Reshaping a helical minibinder against Cas2

The target was the CRISPR-associated endoribonuclease Cas2 from Myxococcota: MRRHYLVTYDISNDLRLRRVHAIVRDFGQAVQYSVFLARLNEAQRAELRRQLSQVIHHEEDQVLLFDLGLVHGVHEIELPRHEAIGRAIDSDTRRVVVI

The starting design was an 88-residue minibinder: SVEERVEEVRRQLEEGIRRVEELERKVEAREPGALEEIEALAEELARRLQETHELVKRYGRQDFLDLLIAFAKLYVALGRVREAALAQ

The site was a sheet and its flanking loops. Binder helix 3 covered the hydrophobic target residues Leu6, Leu37, Phe66 and Leu68. Helix 2 met a polar edge around target Thr8, Asp10 and Ser34, and helix 1 lay against target Val74 and Leu79. Below, target residues are labelled as such, and all others belong to the binder. Every structure and binding outcome here was predicted rather than measured.

Round 1 tried Arg10→Met + Glu24→Lys + Glu54→Met. Arg10 had hydrogen-bonded to target His82, while the glutamates only grazed the surface. Predicted affinity was essentially unchanged, and the starting design remained the incumbent. Met10 lay against target Leu79 and Pro80, perhaps offsetting the lost bond with hydrophobic contact.

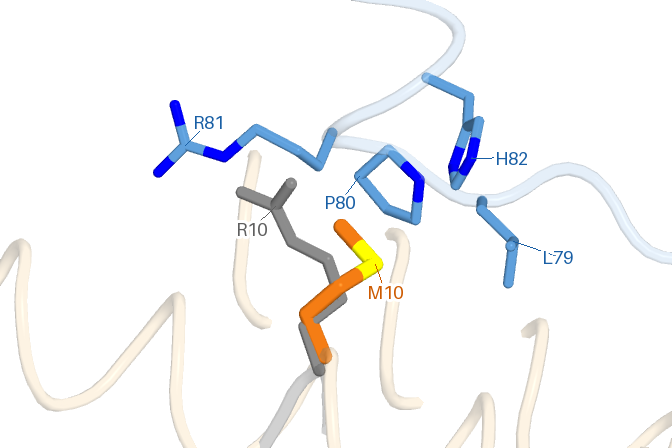
Arg10→Met near target Leu79, Pro80 and His82, with the old side chain gray, the new one orange and target residues blue. These views use one predicted model apiece and draw its polar contacts as dashes; the text counts only contacts that most of the models share.

Round 2 made Ala46→Gln + Leu68→Tyr + Ala72→Phe. Ala46 had touched target Gln32, and the other two shared target Leu6. Predicted affinity fell sharply, and no reliable pose emerged. Two aromatic rings may have overfilled the space against the sheet.

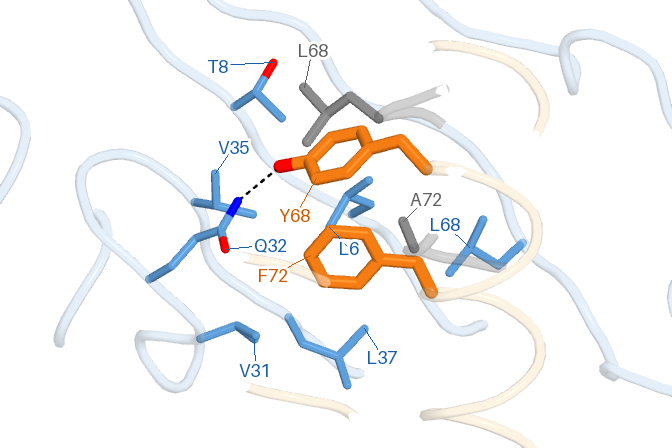
Ala72→Phe and Leu68→Tyr with target Leu6, Val35 and Leu68.

Round 3 combined Glu21→Phe + Leu49→Trp + Gln62→Met + Leu74→Trp, at positions touching target Val74, Val35, Ile89 (faintly) and Ile77, respectively. This was a far poorer predicted binder and could not be placed with confidence. Excess bulk was again a plausible cause.

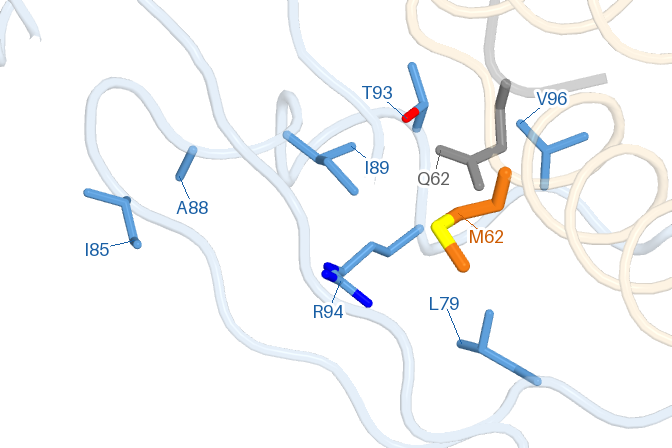
Gln62→Met with target Ala88, Ile89 and Thr93.

Round 4 introduced Val56→Ile + Ala70→Gln + Arg80→Gln. Val56 had no steady partner, Ala70 brushed target Ile77 and Glu78, and Arg80 bonded to the backbone of target Val71 while touching target His72. Predicted affinity rose, and this became the incumbent. Gln70 reached target Pro80 and hydrogen-bonded to the backbone of target Glu78, Gln80 kept the existing backbone bond, and Ile56 stayed out of contact. An amide bridging a gap that alanine could not span seems the likeliest gain, though no mutation was tested alone.

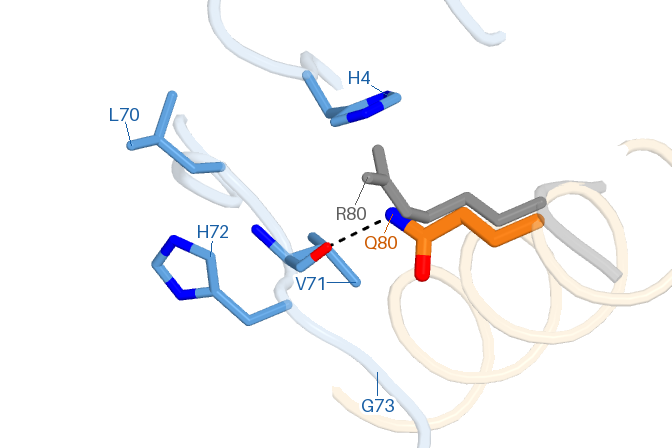
Arg80→Gln beside target Val71 and His72.

Round 5 tested Leu13→Phe + Leu68→Tyr + Leu74→Phe. The first two leucines had rested on target Leu79 and Leu6, and the third skimmed target Val74 and Ile77. Predicted affinity was much lower. Tyr68 spread across target Leu6, Thr8 and Phe66, and both phenylalanines met target Ile77, but positions 13 and 14 released target Leu79 and Gln70 lost its bond. The rings probably crowded out their neighbours.

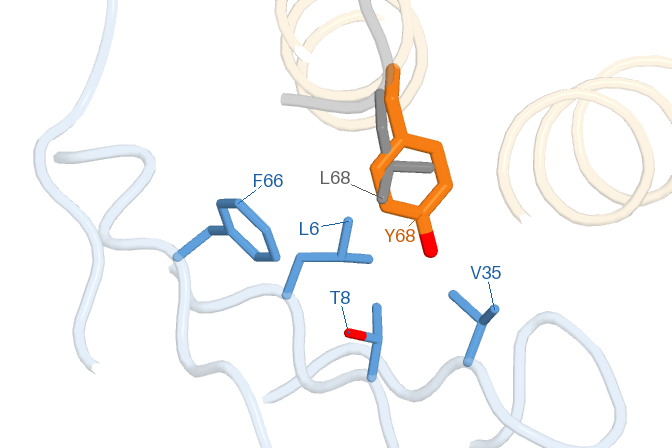
Leu68→Tyr among target Leu6, Thr8 and Phe66.

Round 6 brought Leu65→Pro + Gln70→Met + Gly79→Met. Leu65 had contacted target Phe66, Gln70 held target Glu78 and Pro80, and Gly79 had no partner. Predicted affinity stayed about level, so the incumbent stood. Pro65 nearly let go, Met70 lay on target Ile77 and Pro80, and Lys57 gained a salt bridge to target Asp10. Gains and losses may have cancelled, which suggests that Gln70's bond was replaceable.

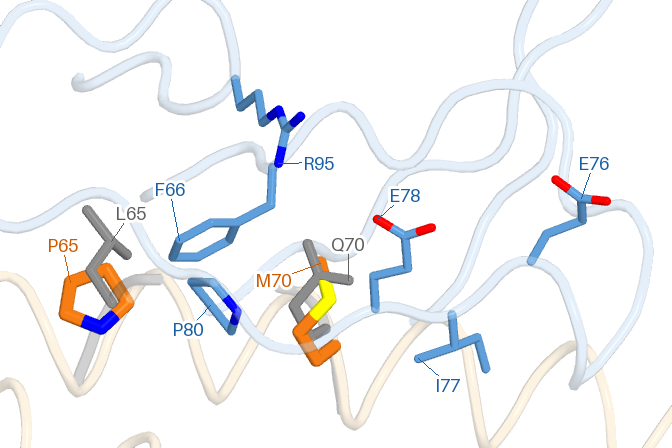
Gln70→Met and Leu65→Pro with target Phe66, Ile77 and Pro80.

In round 7 came Glu54→Ile + Gln62→Thr + Ile69→Asp + Tyr75→Met. Glu54 had bonded to target Tyr33, Gln62 touched target Ala88, Ile69 met target Phe66, and Tyr75 covered target Val31 and Leu37. Predicted affinity decreased steeply, leaving no trustworthy pose. Taking the Tyr75 ring off its hydrophobic patch may have contributed, but the mutations cannot be separated.

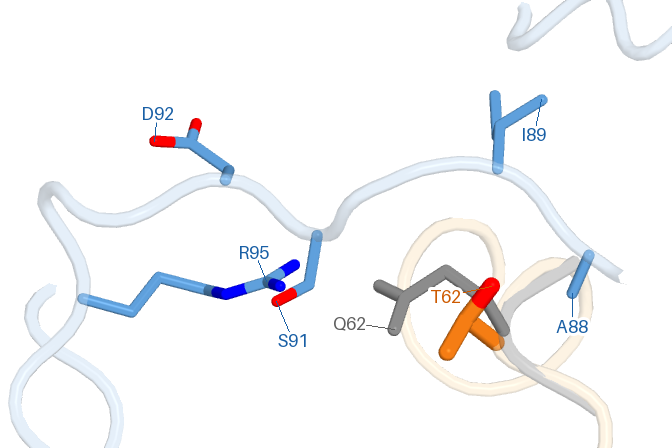
Gln62→Thr overlaid on the incumbent's pose, near target Ala88 and Ile89.

Round 8 made Glu54→Phe + Leu74→Ile + Ala77→Asp + Gln80→Phe. Glu54 and Gln80 had bonded to target Tyr33 and Val71, Leu74 grazed target Ile77, and Ala77 nestled against target Gly73 and Val74. The result was a much poorer predicted binder. The pose moved, Phe80 met target His4 and His72, and helix 1 lost contacts with target Leu79. A carboxylate may have fitted badly where alanine sat so close, and a phenyl ring could not supply Gln80's bond.

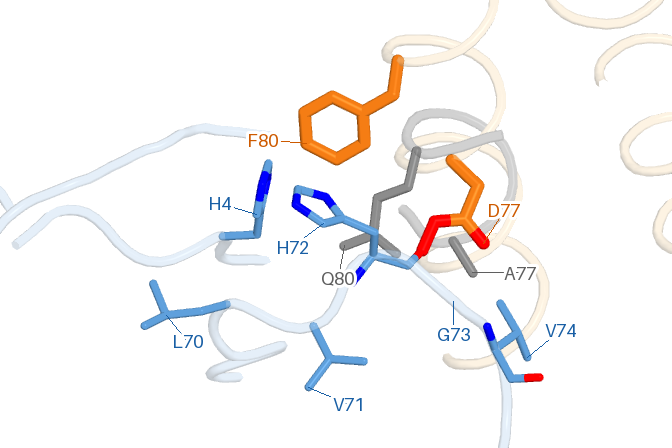
Ala77→Asp and Gln80→Phe with target His4, His72 and Gly73.

Round 9 tried Val20→Met + Glu54→Lys + Ala72→Lys + Tyr75→Trp. Val20 and Glu54 had engaged target Val74 and Tyr33, Ala72 faced target Leu6 and Leu68, and Tyr75 covered target Val31 and Leu37. Predicted affinity fell a long way, with no dependable placement. Burying a long, charged lysine between leucines is one likely reason.

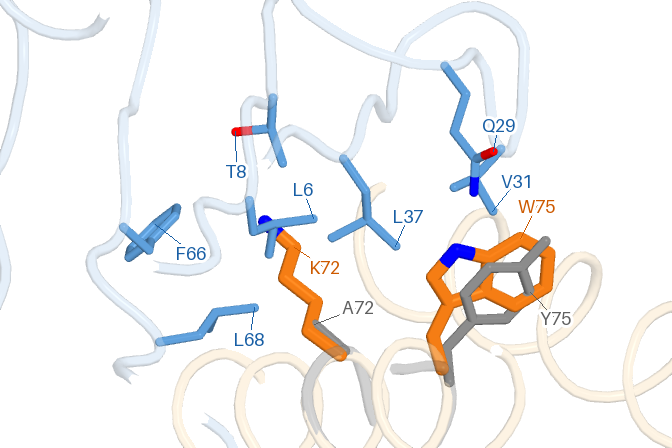
Ala72→Lys and Tyr75→Trp overlaid on the incumbent's pose, with target Leu6, Val31 and Leu37.

Round 10 combined His53→Val + Gln62→Asn + Lys73→Leu. His53 had contacted target Thr8 and Val35 and bonded to target Ser34, Gln62 touched target Ala88, and Lys73 lay across target Leu68 and Ile77. The set was expected to hurt badly, and its pose was uncertain. Valine's inability to make a side-chain hydrogen bond and leucine's shorter reach could both have mattered.

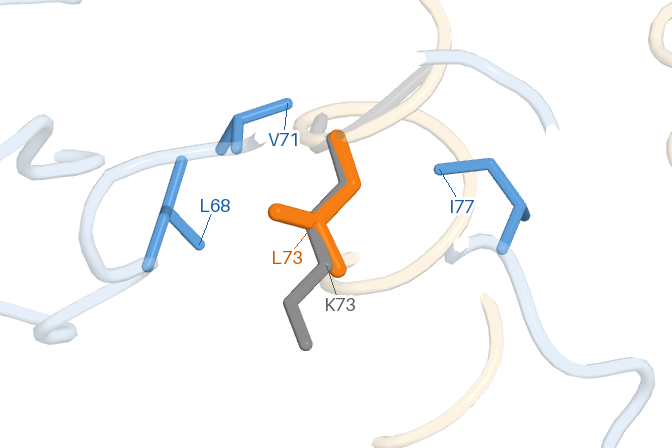
Lys73→Leu overlaid on the incumbent's pose, with target Leu68, Val71 and Ile77.

Round 11 introduced Leu68→Val + Ala72→Val + Lys73→Tyr, in the cluster covering target Leu6, Leu68 and Ile77. Predicted affinity was far lower. The binder shifted, putting Val72 on target Phe66 and Pro80, while Tyr73 bonded to the backbone of target Glu78 and Leu79. Neither valine held target Leu6, and the new bonds apparently could not repay the disrupted central fit.

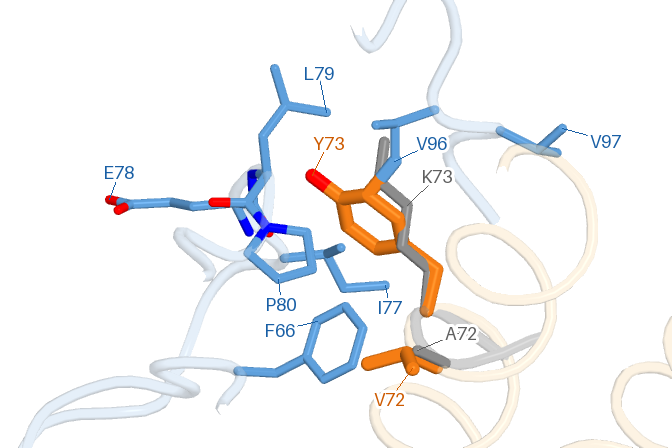
Lys73→Tyr and Ala72→Val near target Phe66, Glu78 and Pro80, with the old binder overlaid on the new pose.

Round 12 tested Lys57→Thr + Leu68→Tyr + Gln70→Ile, replacing partners of target Asp10, Leu6 and Glu78, respectively. Predicted affinity decreased. Thr57 made no steady contact, Ile70 met target Leu79 and Pro80, and Tyr68 again extended to target Thr8. Gln50 and His53 both lost bonds to target Ser34, so the tyrosine may have wedged helix 2 away from the polar edge.

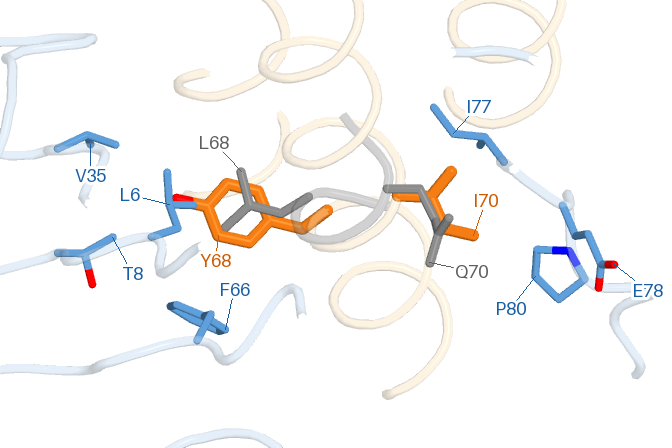
Gln70→Ile and Leu68→Tyr with target Leu6, Thr8 and Pro80.

Round 13 made Ile17→Ala + Asp66→Tyr + Leu67→Tyr. Ile17 had spanned target Val74, Ile77 and Leu79, and the other two flanked target Pro80. This was a poorer predicted binder. In an altered pose, Tyr66 found target Ile77, while Ala17 and Tyr67 had no steady partners. Shrinking Ile17 probably removed a hydrophobic support for helix 1.

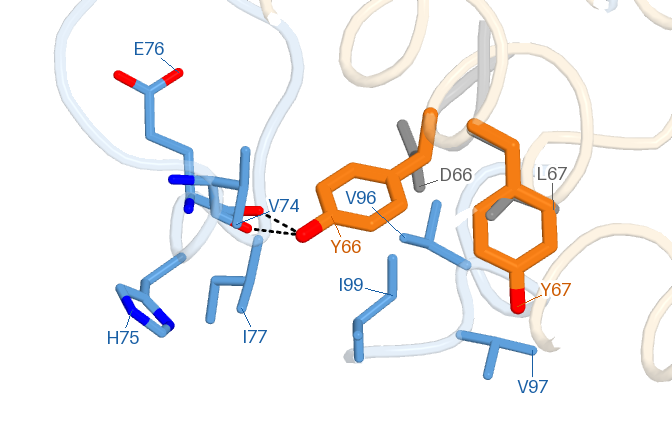
Asp66→Tyr and Leu67→Tyr near target Val74 and Ile77, with the old binder overlaid on the new pose.

Round 14 brought Leu65→Met + Asp66→Glu + Ile69→His. Leu65 and Ile69 had shared target Phe66, and Asp66 touched target Pro80. Predicted affinity increased, and all three were carried into a new incumbent. Met65 reached target Leu64 and Val96, and Glu66 stayed on the proline. His69 contacted target Phe66 and Arg95 and bonded to the backbone of target Asp67, while His53 gained a bond to target Thr8. Longer reach and extra polar pairing plausibly both contributed.

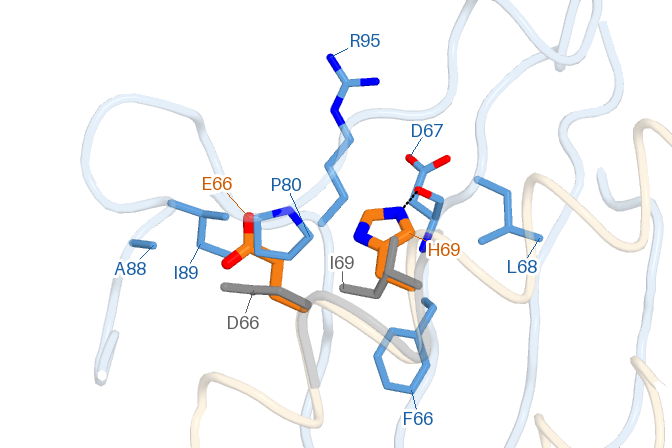
Ile69→His and Asp66→Glu with target Phe66, Asp67, Pro80 and Arg95.

Round 15 tried Glu3→Ser + Arg10→Ala + Ala46→Leu + Asp63→Tyr. Arg10 had bonded to the backbone of target Pro80, Ala46 touched target Gln32, and neither acid had a steady partner. Predicted affinity fell heavily. Ala10 lost the bond, Leu46 met target Val31, and Leu49 and His53 each shed a contact. The larger leucine may have propped up helix 2 while helix 1 lost a tether.

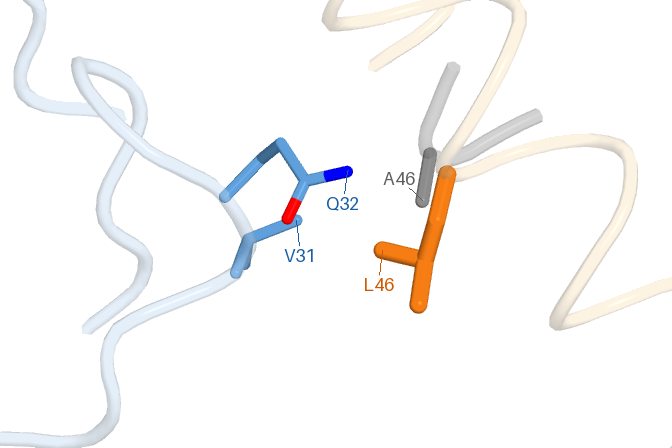
Ala46→Leu beside target Val31 and Gln32.

Round 16 combined Glu14→Tyr + Gln62→Asp + Met65→Tyr. Glu14 had leaned on target Leu79, Gln62 grazed target Ile89, and Met65 touched target Leu64 and Val96. A far poorer predicted binder resulted. Tyr65 settled on target Leu64 and Phe66, Tyr14 disengaged, and Arg10 lost its bond. These modest changes do not explain so large a drop.

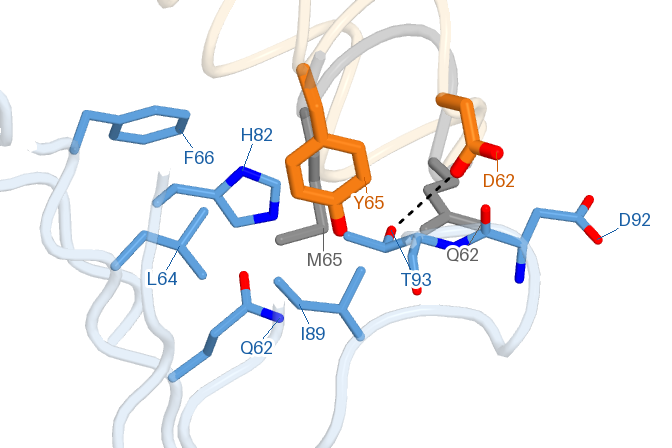
Met65→Tyr and Gln62→Asp with target Leu64, Phe66 and Thr93.

Round 17 tested Arg10→Tyr + Ala46→Ser + His53→Gln + Gln80→Ile. Arg10 and Gln80 had bonded to the backbone of target Pro80 and Val71, His53 bonded to target Thr8 and Ser34, and Ala46 touched target Gln32. Predicted affinity was lower. All four replacements made contact, and Ser46 added a hydrogen bond, but of the earlier bonds only that to target Ser34 survived. Trading directional bonds for packing was perhaps the cost.

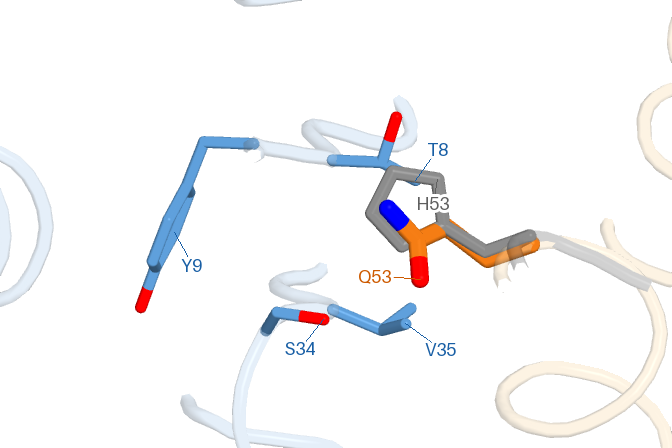
His53→Gln among target Thr8, Ser34 and Val35.

Round 18 made Ala42→Arg + Glu66→Asp + His69→Glu + Phe71→Leu. Ala42 and Phe71 had no steady target contact, Glu66 touched target Pro80, and His69 engaged target Phe66, Asp67 and Arg95. Predicted affinity was higher, making this the incumbent. The restored Asp66 kept its contact, yet Glu69 only skimmed the surface, and Arg42 and Leu71 stayed clear. Elsewhere, Arg10 gained target Leu79, Met65 gained target Phe66, and His53 swapped its bond to target Thr8 for one to the backbone of target Tyr9. The mutated residues' own contacts do not explain the gain, so the helices may have settled differently.

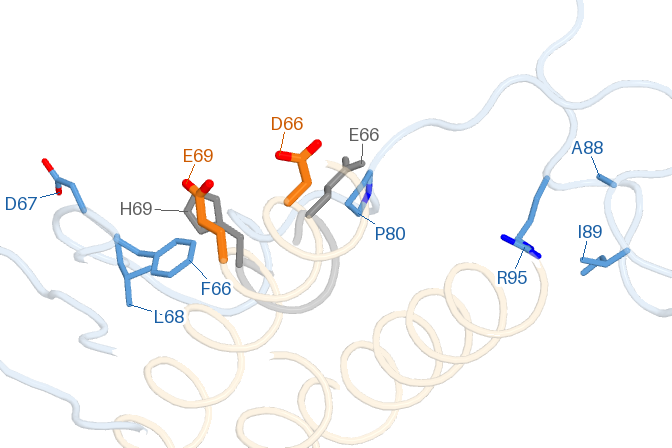
His69→Glu and Glu66→Asp with target Phe66, Asp67 and Pro80.

Round 19 introduced Lys57→Asn + Asp63→Leu + Gln70→Trp. Lys57 had formed a salt bridge with target Asp10, Asp63 brushed target His82, and Gln70 bonded to target Glu78. Predicted affinity fell. Asn57 kept contact without the charge pairing, Trp70 lay on target Ile77 and Leu79, and the binder shifted, taking Arg10 and Glu14 off that leucine. The bulky indole may have displaced them.

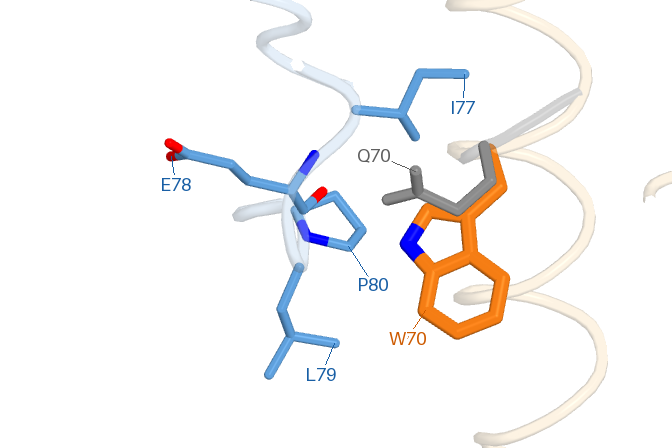
Gln70→Trp near target Ile77 to Pro80, with the old binder overlaid on the new pose.

The best design came from round 18, a far better predicted binder than the start, with a confidently modelled interface. It carried Ala42→Arg + Val56→Ile + Leu65→Met + Ile69→Glu + Ala70→Gln + Phe71→Leu + Arg80→Gln.

Its sequence was: SVEERVEEVRRQLEEGIRRVEELERKVEAREPGALEEIEALREELARRLQETHELIKRYGRQDFMDLLEQLAKLYVALGQVREAALAQ

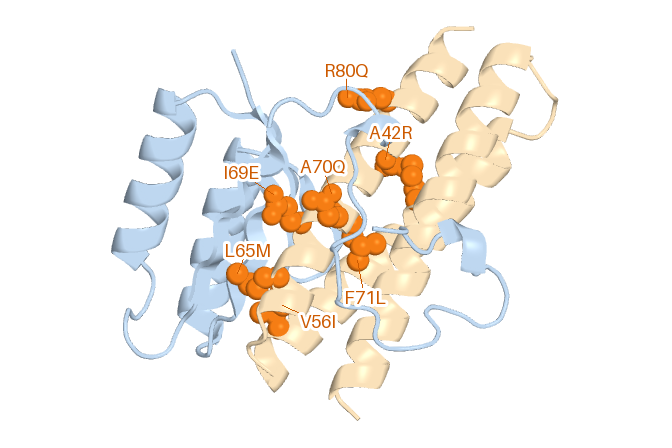
The final complex, with the target pale blue, the binder pale orange and side chains that differ from the start as orange spheres.

For this target, the predictions favor a closely fitted helix 3, with Leu68, a small Ala72, Tyr75 and Val76 on the hydrophobic sheet, a flexible Met65 by target Phe66, a long Lys73 reaching target Ile77, and a small Ala77 against target Gly73. On helix 1 they favor aliphatic Leu13, Ile17 and Val20 against target Leu79, Ile77 and Val74. The rim appears to want polar partners: Gln50 and His53 for target Ser34, a positive Lys57 for target Asp10, and glutamines at 70 and 80 for exposed target backbone. Methionine was tolerated at 70, and position 69 did not need to be hydrophobic.

Because mutations always came in groups, these preferences are inferences. With that caution, the predictions argue against aromatic rings at 68, anything larger than alanine at 72, charge at 77, bulk at 46, and new contacts won by pulling helix 1 off target Leu79.